The target was an SH3 domain-containing protein from an unclassified Scytonema, and the sequence used may represent a single domain of it. Its binding site combined strands rich in hydrophobic side chains with more polar loops.

Target sequence: MLGCPQYDTWYVFKNHVDIQPETSGSIAEVLVINAPSGLNVREQADTSARELGKIPNGSKVYVYGEGKDNDGLRWIQVKSNNWVASNGWVATEYLKILSVR

Starting antibody Fv: VH: EVQLVESGGGLVQPGGSLRLSCAASGYNFNLGTINWVRQAPGKGLEWVGWIKVLKRKPTYAADFKRRFTFSLDTSKSTAYLQMNSLRAEDTAVYYCAKDPLSYSYDDDDFIVWGQGTLVTVSS VL: DIQLTQSPSSLSASVGDRVTITCSASQDVSILLNWYQQKPGKAPKVLIYFADRLQSGVPSRFSGSGSGTDFTLTISSLQPEDFATYYCQQIAYLPRTFGQGTKVEIK

The two are predicted to dock like this:
Amino acid sequence: MLGCPQYDTWYVFKNHVDIQPETSGSIAEVLVINAPSGLNVREQADTSARELGKIPNGSKVYVYGEGKDNDGLRWIQVKSNNWVASNGWVATEYLKILSVR
Amino acid sequence: EVQLVESGGGLVQPGGSLRLSCAASGYNFNLGTINWVRQAPGKGLEWVGWIKVLKRKPTYAADFKRRFTFSLDTSKSTAYLQMNSLRAEDTAVYYCAKDPLSYSYDDDDFIVWGQGTLVTVSS
Amino acid sequence: DIQLTQSPSSLSASVGDRVTITCSASQDVSILLNWYQQKPGKAPKVLIYFADRLQSGVPSRFSGSGSGTDFTLTISSLQPEDFATYYCQQIAYLPRTFGQGTKVEIK
């Protein structure tokens, strides 16, 4: 019954199709890629926002909530984890989704 | 259904130039990254570099960045490799390869390679 | 640059054999390591990505393991179509680098 991607993911990149699932806030597990100096975690979804720390390249982390578009980037939330003690925002261009819910 | 097709290989003399093409289809080219990889006859694989299409930002392996230039024609979903000052050691099959799209769940093809195009640098 | 060293460089095996190929990285690449199969005259084909994830359409006799610096590709029961050269590649750091390859031949 529930096999629709709209419950599990934020926006499909293909052809700019906006999928607005009813279950916003779905948890996905992601892998940090292409960030050899680590992935910046920022206080706001903004390239000028205060940096809270970095998640190492190749780390698996969970993401939360709906994404935001700002500063020509797409952003998603992370919660406190082994590398950053606060909730914050990361750029999705450095993430590969491994699994959803 | 994702396809990459290289073309433009051939015989060229040392010191010459050649432009390779990588025509892509079956995915949103603007959101992708195109790698260039080469393989000399009987040898292993060597990463030449990549270009991030949306940002038009190339990165080259050190040995190539003075002689090789990446470019794009996004209206044709095509990446180019311009090779200048060619040497005998540049003789290789040249491949283009697509990275997985970032932040995508439904991308079943992790990386897709073209069939390659042979460049021979010989007198 | 990160050097990847595959072992062995070549091997001979019979159909049905279990084959193990290792890849050792000169520094920590986490799980950001892929395995490719290449047959003569053909482009490489991804078998395993992110150390242990099987690409769609690749037979389940292939598996990968490892993280950090030491990685293994295993073929549980070698088949006639598996005689090829196998490469590891790290994608953690630029430049991306490949192992020197392991040629698997019929005994």
């Amino acid at each position: 019954m529930l096999g629709c991607p709209q419950y599990d993911t934020w926006y499909v990149f293909k052809n700019h199709v906006d999928i607005q699932p009813e279950t916003s806030g779905s948890i996905a597990e992601v892998l940090v890629i292409n960030a050899p100096s680590g992935l910046n975690v920022r206080e706001q979804a903004d390239t000028s926002a205060r940096e809270l720390g970095k998640i190492p390249n190749g780390s698996k982390v969970y993401v939360y909530g709906e994404g935001k578009d700002n500063d020509g980037l797409r952003w998603i939330q992370v919660k406190s984890n082994n590398w950053v003690a606060s909730n914050g925002w990361v750029a999705t261009e450095y993430l590969k989704i491994l699994s959803v819910r | 259904e994702v396809q990459l097709v290289e073309s433009g290989g051939g015989l060229v003399q040392p010191g010459g130039s050649l432009r390779l093409s990588c025509a892509a289809s079956g995915y949103n080219f603007n959101l992708g990254t195109i790698n260039w990889v080469r393989q000399a006859p009987g040898k292993g694989l060597e990463w030449v570099g990549w270009i991030k299409v949306l940002k038009r930002k190339p990165t080259y392996a050190a040995d190539f960045k003075r002689r090789f230039t990446f470019s794009l024609d996004t209206s044709k979903s095509t990446a180019y490799l311009q090779m200048n000052s060619l040497r005998a050691e540049d003789t290789a099959v040249y491949y283009c390869a697509k990275d997985p799209l970032s932040y995508s769940y439904d991308d079943d093809d992790f990386i897709v390679w073209g069939q390659g195009t042979l460049v021979t640098v010989s007198s | 640059d990160i050097q990847l060293t595959q072992s062995p460089s070549s091997l001979s095996a019979s159909v049905g054999d279990r084959v193990t190929i290792t890849c050792s990285a000169s520094q920590d690449v986490s799980i950001l390591l892929n395995w490719y199969q290449q047959k003569p005259g053909k482009a490489p084909k991804v078998l395993i990505y992110f150390a242990d994830r099987l690409q769609s359409g690749v037979p389940s006799r292939f598996s990968g393991s490892g993280s950090g610096t030491d990685f293994t590709l295993t073929i549980s029961s070698l088949q006639p179509e598996d005689f090829a050269t196998y490469y590891c590649q790290q994608i953690a750091y630029l430049p991306r680098t490949f192992g020197q390859g392991t040629k698997v031949e019929i005994k």

All structures and binding effects described here were computed, and none were measured. Binder residues are marked HC (heavy chain) or LC (light chain), while unmarked residues belong to the target. Numbering is sequential along each chain.

In the starting model, CDR-H3 lay along the target from Thr92 to Val100, with HC Tyr103 hydrogen bonded to Leu95, backbone to backbone. HC Lys55 formed a salt bridge with Glu93, while HC Trp50 and LC Arg96 met Asn34. The light chain also covered Leu31, Ile33, Asn57, Gly58 and Leu98. Each design was made from, and compared with, the best one so far, called the parent sequence.

## Design 1

Modelling HC S102P with HC S104T suggested better binding to the target. Both replacements lay in CDR-H3. HC Pro102 rested against Glu93 as the serine had. HC Thr104 kept the hydrogen bond from its backbone to Lys96, added one from its side chain, and paired its backbone with that of Ile97. Proline restricts a loop and threonine favors extended conformations, so together they may have shaped the loop to follow the target strand. Both were carried forward.

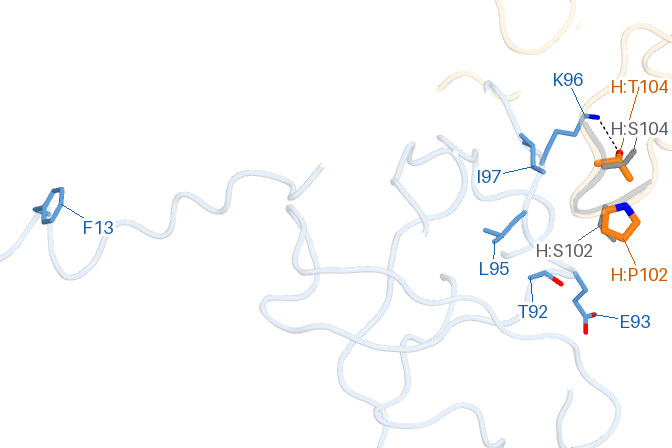
HC S102P and HC S104T beside Glu93, Lys96 and Ile97, with old side chains gray, new ones orange and target residues blue. In every panel, a dashed line is a polar contact in that particular model; a bond that most other predictions lack is treated as absent in the text.

## Design 2

Following HC P100D, HC T104Q, LC I31W and LC F50L, the binder was predicted to bind far more weakly. No reliable pose emerged, leaving only the old contacts to interpret. LC Phe50 had spanned Leu31, Ile33, Lys96 and Leu98, LC Ile31 had touched Leu31, and HC Thr104 had bonded to Lys96 and Ile97. Shrinking one hydrophobic side chain while enlarging another may have spoiled the fit around Leu31. The parent sequence stood.

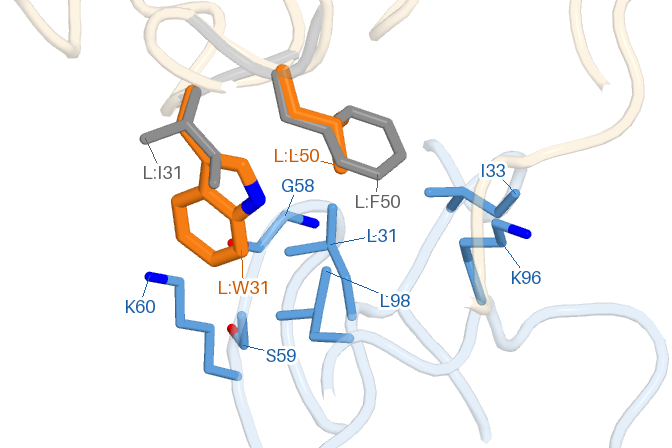
LC F50L and LC I31W laid onto the parent pose, near Leu31, Ile33, Lys96 and Leu98.

## Design 3

If tested, HC P100S with LC R53I was expected to fall far behind the parent sequence, and it was set aside. HC Pro100 had only grazed Lys96, whereas LC Arg53 in CDR-L2 had lain against Leu98 and hydrogen bonded to its backbone. Serine may have loosened CDR-H3, but the variant could not be placed with confidence and the contacts did not settle the cause.

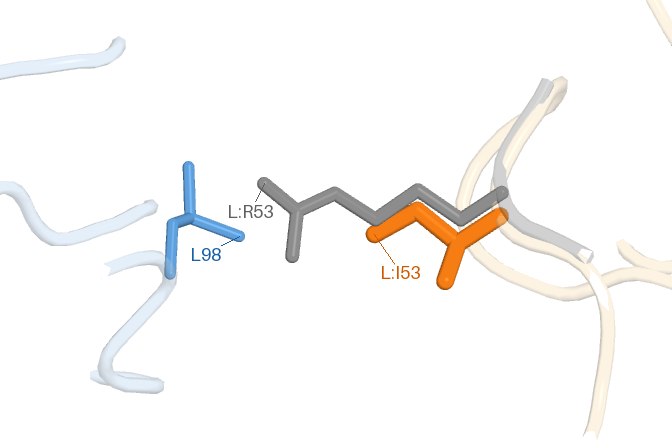
LC R53I laid onto the parent pose, beside Leu98.

## Design 4

The variant with HC K55W, HC T104I, LC L32G and LC R53S was one to drop, with much worse predicted binding. Its pose was uncertain. Tryptophan could not reproduce the salt bridge from HC Lys55 to Glu93, isoleucine lacked the hydroxyl of HC Thr104, and glycine removed the side chain covering Leu31, Asn57 and Gly58. Serine also shortened the reach toward Leu98. No single replacement could be blamed.

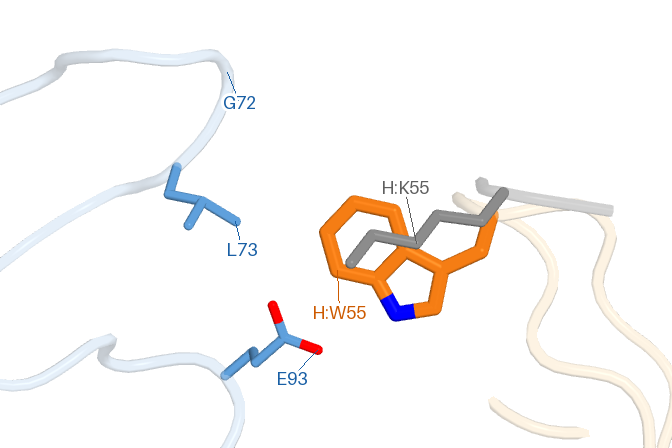
HC K55W laid onto the parent pose, near Gly72, Leu73 and Glu93.

## Design 5

The computed effect of HC T104S with HC D106E on binding was unfavorable. Back as serine, HC residue 104 kept its backbone bond to Lys96 but lost the side-chain bond and the pairing with Ile97. HC Asp106 had scarcely reached Lys96; the longer glutamate hydrogen bonded to Asn15, and HC Asp109 gained a salt bridge with Lys96. These gains apparently did not offset the loss of threonine, although the glutamate may have had its own cost. Neither replacement was kept.

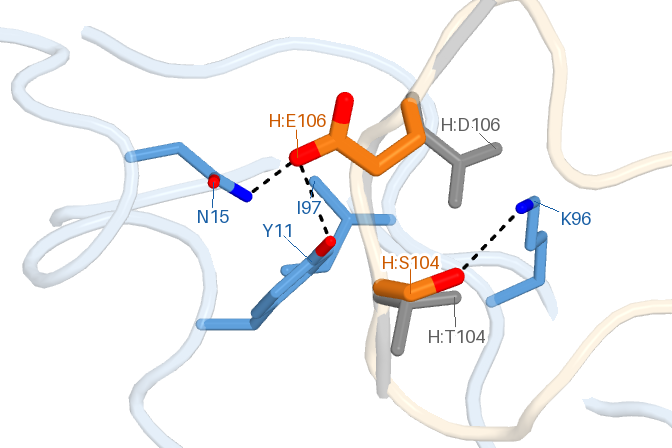
HC T104S and HC D106E near Asn15, Lys96 and Ile97, with the parent laid onto the new pose.

## Design 6

With HC K52F, HC P102F, LC S30R and LC F50L, the modelled binder engaged the target far less strongly than the parent sequence did. It found no dependable pose and was discarded. HC Pro102 had contacted Glu93, with HC Lys52 at the margin, so the new phenylalanines may have put greasy bulk beside a charged residue. The contacts of LC Ser30 with Gly58 and of LC Phe50 with the hydrophobic patch were also at risk.

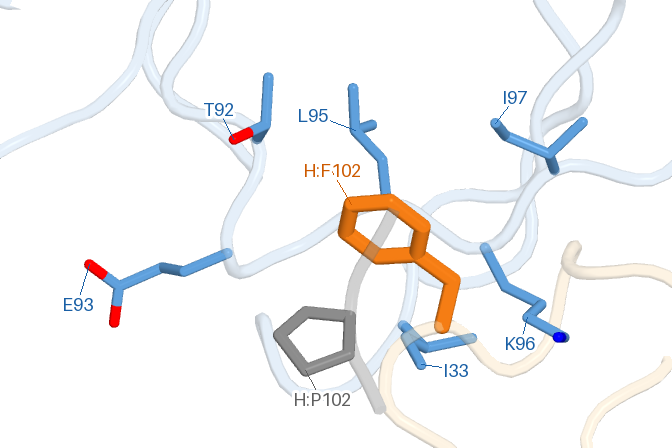
HC P102F laid onto the parent pose, near Thr92, Glu93 and Leu95.

## Design 7

Calculations on HC Y103V with LC F50E suggested much poorer binding. HC Tyr103 had lain across Thr92, Leu95 and Ile97, a span that valine would struggle to cover. Glutamate introduced a charge where LC Phe50 had faced mostly hydrocarbon, and burying a charge costs it its surrounding water. Either could explain the result, though no trustworthy pose was available to check. The parent sequence remained.

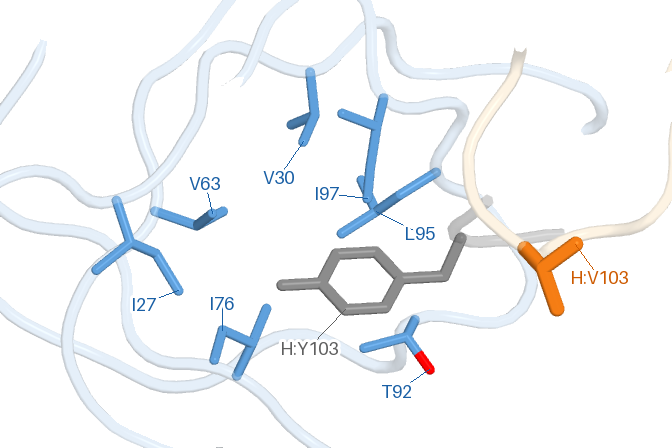
HC Y103V laid onto the parent pose, among Ile76, Thr92, Leu95 and Ile97.

## Design 8

After HC P100R and HC Y105Q, predicted binding was far weaker. HC Tyr105 had covered Ile97, Leu98, Ser99 and Val100, a largely nonpolar stretch that probably suited glutamine poorly. Arginine, meanwhile, would have brought positive charge near Lys96. With the binding geometry unresolved, both explanations remained inferences, and the pair was dropped.

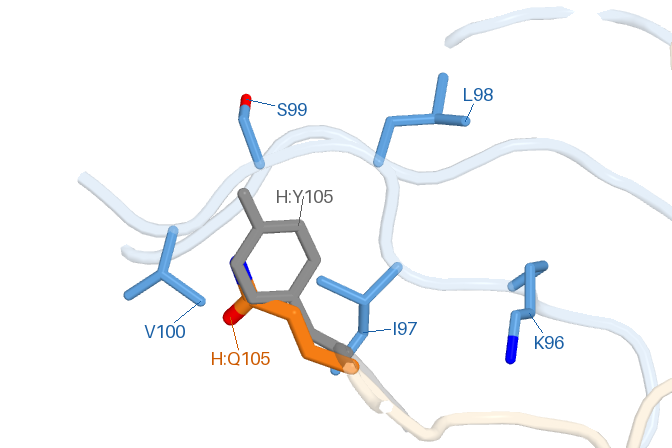
HC Y105Q beside Ile97, Leu98, Ser99 and Val100.

## Design 9

A test of HC Y103F, HC Y105S, HC D106N and LC R96S was expected to place the design far behind the parent sequence. Phenylalanine preserved the ring of HC Tyr103, and HC Asp106 had made little contact. The serines looked more disruptive, removing the ring that lay over Ile97 to Val100 and the CDR-L3 arginine that bonded to Asn34. No firm pose was obtained to confirm that reading, and none of the replacements was retained.

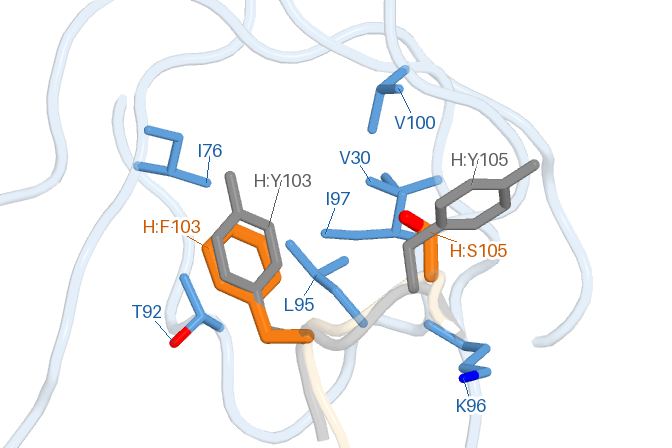
HC Y103F and HC Y105S laid onto the parent pose, near Thr92, Leu95, Ile97 and Val100.

## Design 10

The variant carrying HC Y103L, HC T104I, HC Y105I and LC Y93G was rejected, as its computed binding was far worse. It could not be positioned reliably. The heavy-chain replacements rewrote the segment that followed Leu95 to Val100, and glycine removed the ring touching Pro36. Hydrophobic character alone seemed insufficient in CDR-H3, where side-chain shape and the threonine hydroxyl may also have mattered.

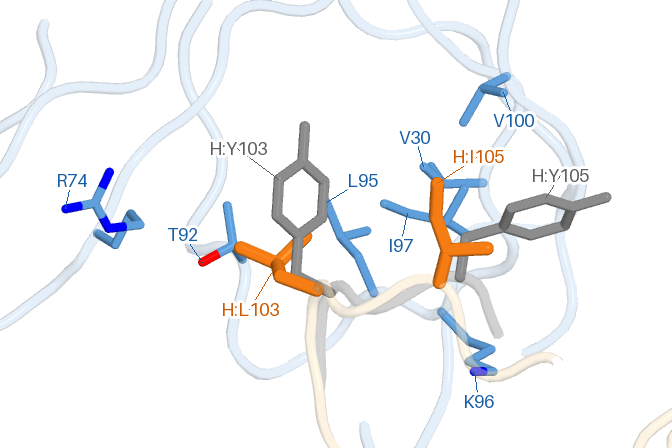
HC Y103L and HC Y105I laid onto the parent pose, near Leu95, Ile97 and Val100.

## Design 11

For HC K52R, HC K55R, HC P100L and LC S30A, the predicted effect on binding was favorable. In CDR-H2, HC Lys52 had hardly met Glu93, but arginine formed a salt bridge with it, bonded to the Asn34 backbone and leaned on Tyr94. HC Arg55 preserved the existing bridge to Glu93 while adding contact with Leu73 and a hydrogen bond to Tyr94. Arginine's broad, flat guanidinium group can serve several partners at once, which plausibly suited these loops.

HC Leu100 settled against Lys96, which also gained a hydrogen bond from the HC Leu101 backbone and a salt bridge with HC Asp109. LC Ala30 still touched Gly58, without serine's hydrogen bond, and LC Leu94 took over Pro36 from LC Tyr93. HC Thr104 lost its pairing with Ile97, and LC Phe50 its contact with Leu98. The credit belonged to the whole set, which became the parent sequence.

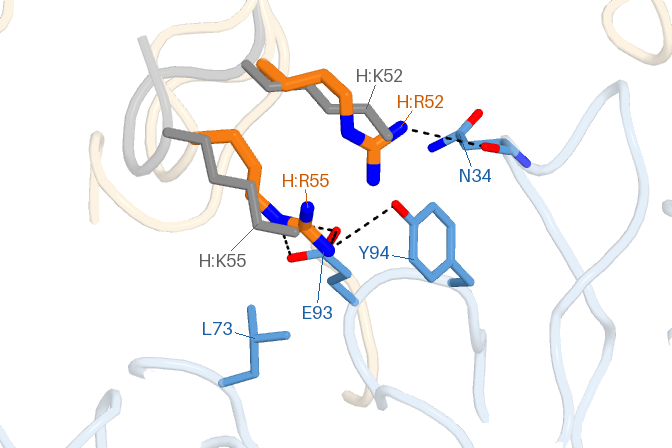
HC K52R and HC K55R near Asn34, Leu73, Glu93 and Tyr94, with the earlier binder laid onto the new pose.

## Design 12

The binder with HC W50Q, HC P102H, HC D108Y and LC R53W was predicted to engage the target much less strongly than the parent sequence. HC Trp50 had rested on Asn34, HC Pro102 on Glu93 and LC Arg53 on Leu98, while HC Asp108 had only brushed Lys14. Losing the broad indole of HC Trp50 or the proline's constraint could have been costly, but the pose was too uncertain to say. The design was not kept.

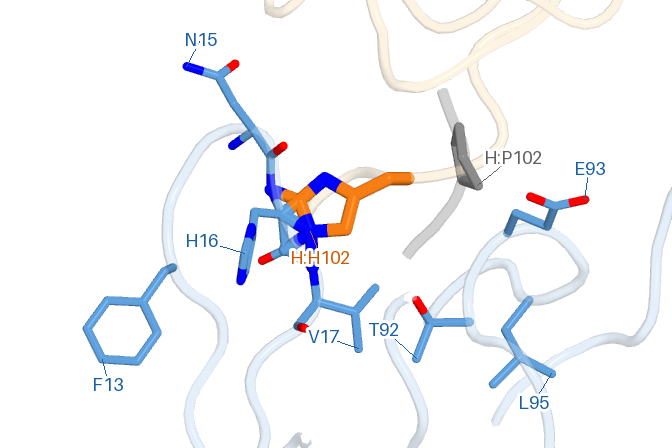
HC P102H near His16, Thr92, Glu93 and Leu95.

## Design 13

Modelling HC P102V with HC Y105L pointed to far poorer binding, so the parent sequence stayed. Valine removed the backbone constraint beside Glu93, and leucine offered less surface than tyrosine to the stretch from Ile97 to Val100. No convincing pose resulted, and this pair alone could not show which replacement mattered.

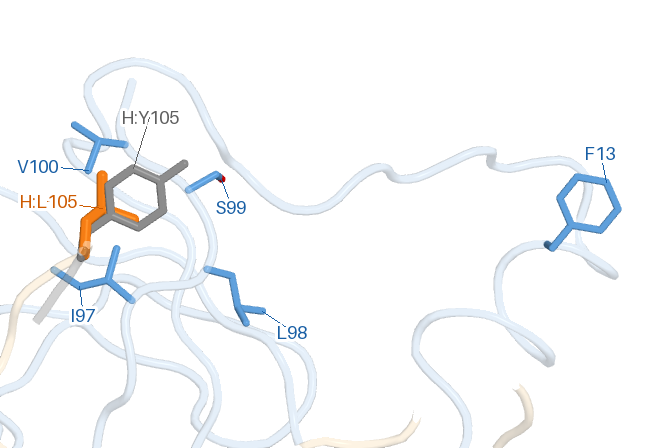
HC Y105L near Phe13, Ile97, Leu98 and Val100.

## Design 14

Following LC R53S and LC Y93G, the binder was predicted to bind more strongly. LC Arg53 had contacted Leu98 and LC Tyr93 had only skimmed Pro36; neither smaller residue kept a steady contact. Elsewhere, HC Tyr103 gained His16 and Ile76, while HC Tyr105 lost Val100. Trimming the periphery may have let the binder settle differently, although the local contacts did not explain the gain. Both replacements were kept, and their success here suggested that Designs 4 and 10 had suffered from their other changes.

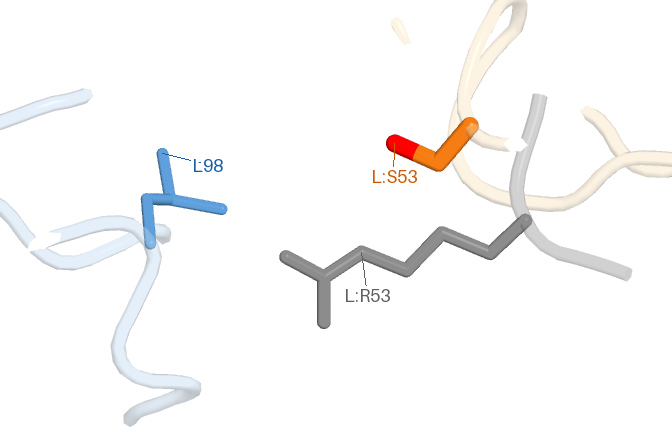
LC R53S beside Leu98.

## Design 15

If tested, the combination of HC L31I, HC T33V, HC Y105L and LC I91T was expected to come out ahead of the parent sequence. HC Tyr105 had by then packed only against Ile97, whereas leucine reached Val100 too, a natural match between aliphatic side chains. As before, HC residue 31 had no steady contact, HC residue 33 grazed Asn34 and LC residue 91 grazed Asn57. HC Leu54 lost contact with Tyr7.

The new leucine offered the most visible explanation, but indirect effects of the others could not be excluded, and all four were carried forward. In hindsight, HC P102V became the likelier problem in Design 13, though the background differed.

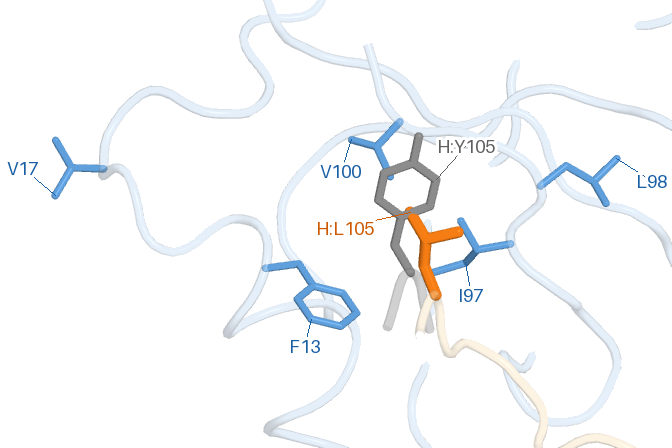
HC Y105L among Phe13, Val17, Ile97 and Val100.

## Design 16

The HC Y103I and HC T104Q variant was one to discard, with worse predicted binding. Isoleucine retained contact with Thr92 and Ile97 and the backbone bond to Leu95, but lost tyrosine's packing against Leu95. Glutamine bonded to Lys96 through its backbone, where threonine had used its side chain. Backbone bonding therefore seemed to need support from well-fitting side chains.

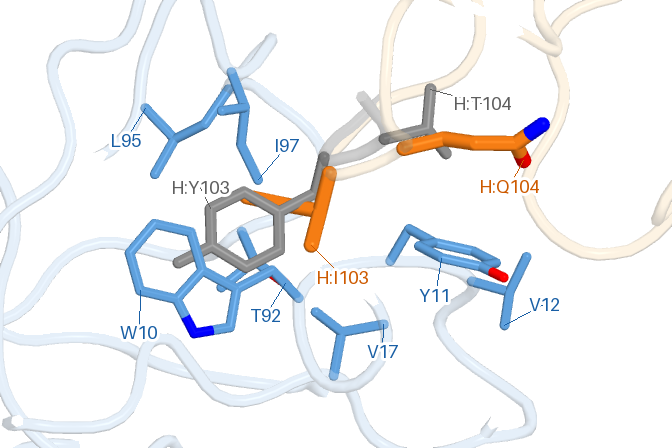
HC Y103I and HC T104Q near Thr92, Leu95 and Ile97.

## Design 17

The computed effect of HC D106P with LC L32F on binding was strongly unfavorable. Proline touched Ile97, where aspartate had made no steady contact, and phenylalanine added Ile33 to the leucine's contacts with Leu31, Asn57 and Gly58. HC Leu54 also reached Leu73. However, LC Phe50 lost Ile33, LC Ala30 lost Gly58 and HC Leu100 lost Lys96. The larger ring or the stiffened loop may have displaced well-seated neighbors, and neither was kept.

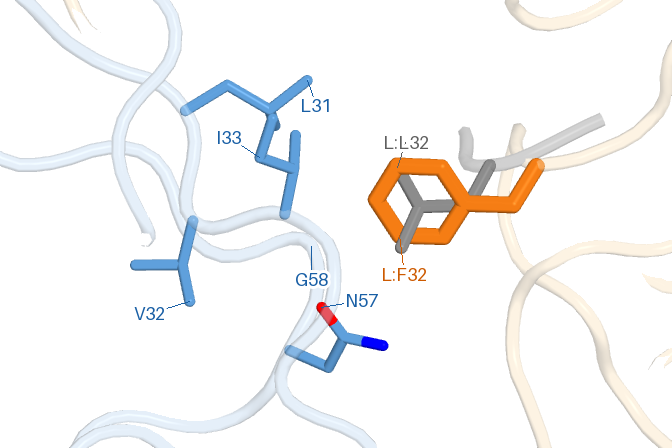
LC L32F beside Leu31, Ile33, Asn57 and Gly58.

## What the predictions favored

Design 15 was the best overall, with far better predicted binding than the starting antibody and a confidently modelled interface.

Its sequence: VH: EVQLVESGGGLVQPGGSLRLSCAASGYNFNIGVINWVRQAPGKGLEWVGWIRVLRRKPTYAADFKRRFTFSLDTSKSTAYLQMNSLRAEDTAVYYCAKDLLPYTLDDDDFIVWGQGTLVTVSS VL: DIQLTQSPSSLSASVGDRVTITCSASQDVAILLNWYQQKPGKAPKVLIYFADSLQSGVPSRFSGSGSGTDFTLTISSLQPEDFATYYCQQTAGLPRTFGQGTKVEIK

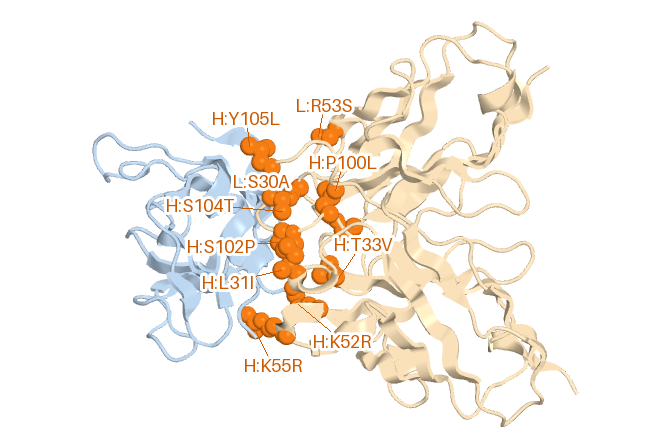
The whole final complex, with the target pale blue, the binder pale orange and side chains that differ from the start as orange spheres.

The predictions favored a CDR-H3 fitted closely to the target strand around Lys96. That meant proline at HC 102, tyrosine at HC 103 over Thr92, Leu95 and Ile97, a small hydroxyl-bearing threonine at HC 104, and a hydrophobic side chain such as leucine at HC 105. HC Leu100 and HC Asp109 gave Lys96 packing and an opposite charge. In CDR-H2, arginines at HC 52 and HC 55 suited the polar loops bearing Asn34, Glu93 and Tyr94, while HC Trp50 and LC Arg96 also held Asn34.

On the light chain, the models favored hydrophobic LC Ile31, LC Leu32 and LC Phe50 around the target's Leu31, and accepted small residues at LC 30, LC 53 and LC 93. They disfavored designs that replaced HC Pro102, HC Tyr103 or HC Thr104, made HC 100 or HC 105 polar, or resized the light-chain hydrophobic cluster. Because replacements always came in groups, these preferences were inferred from combinations.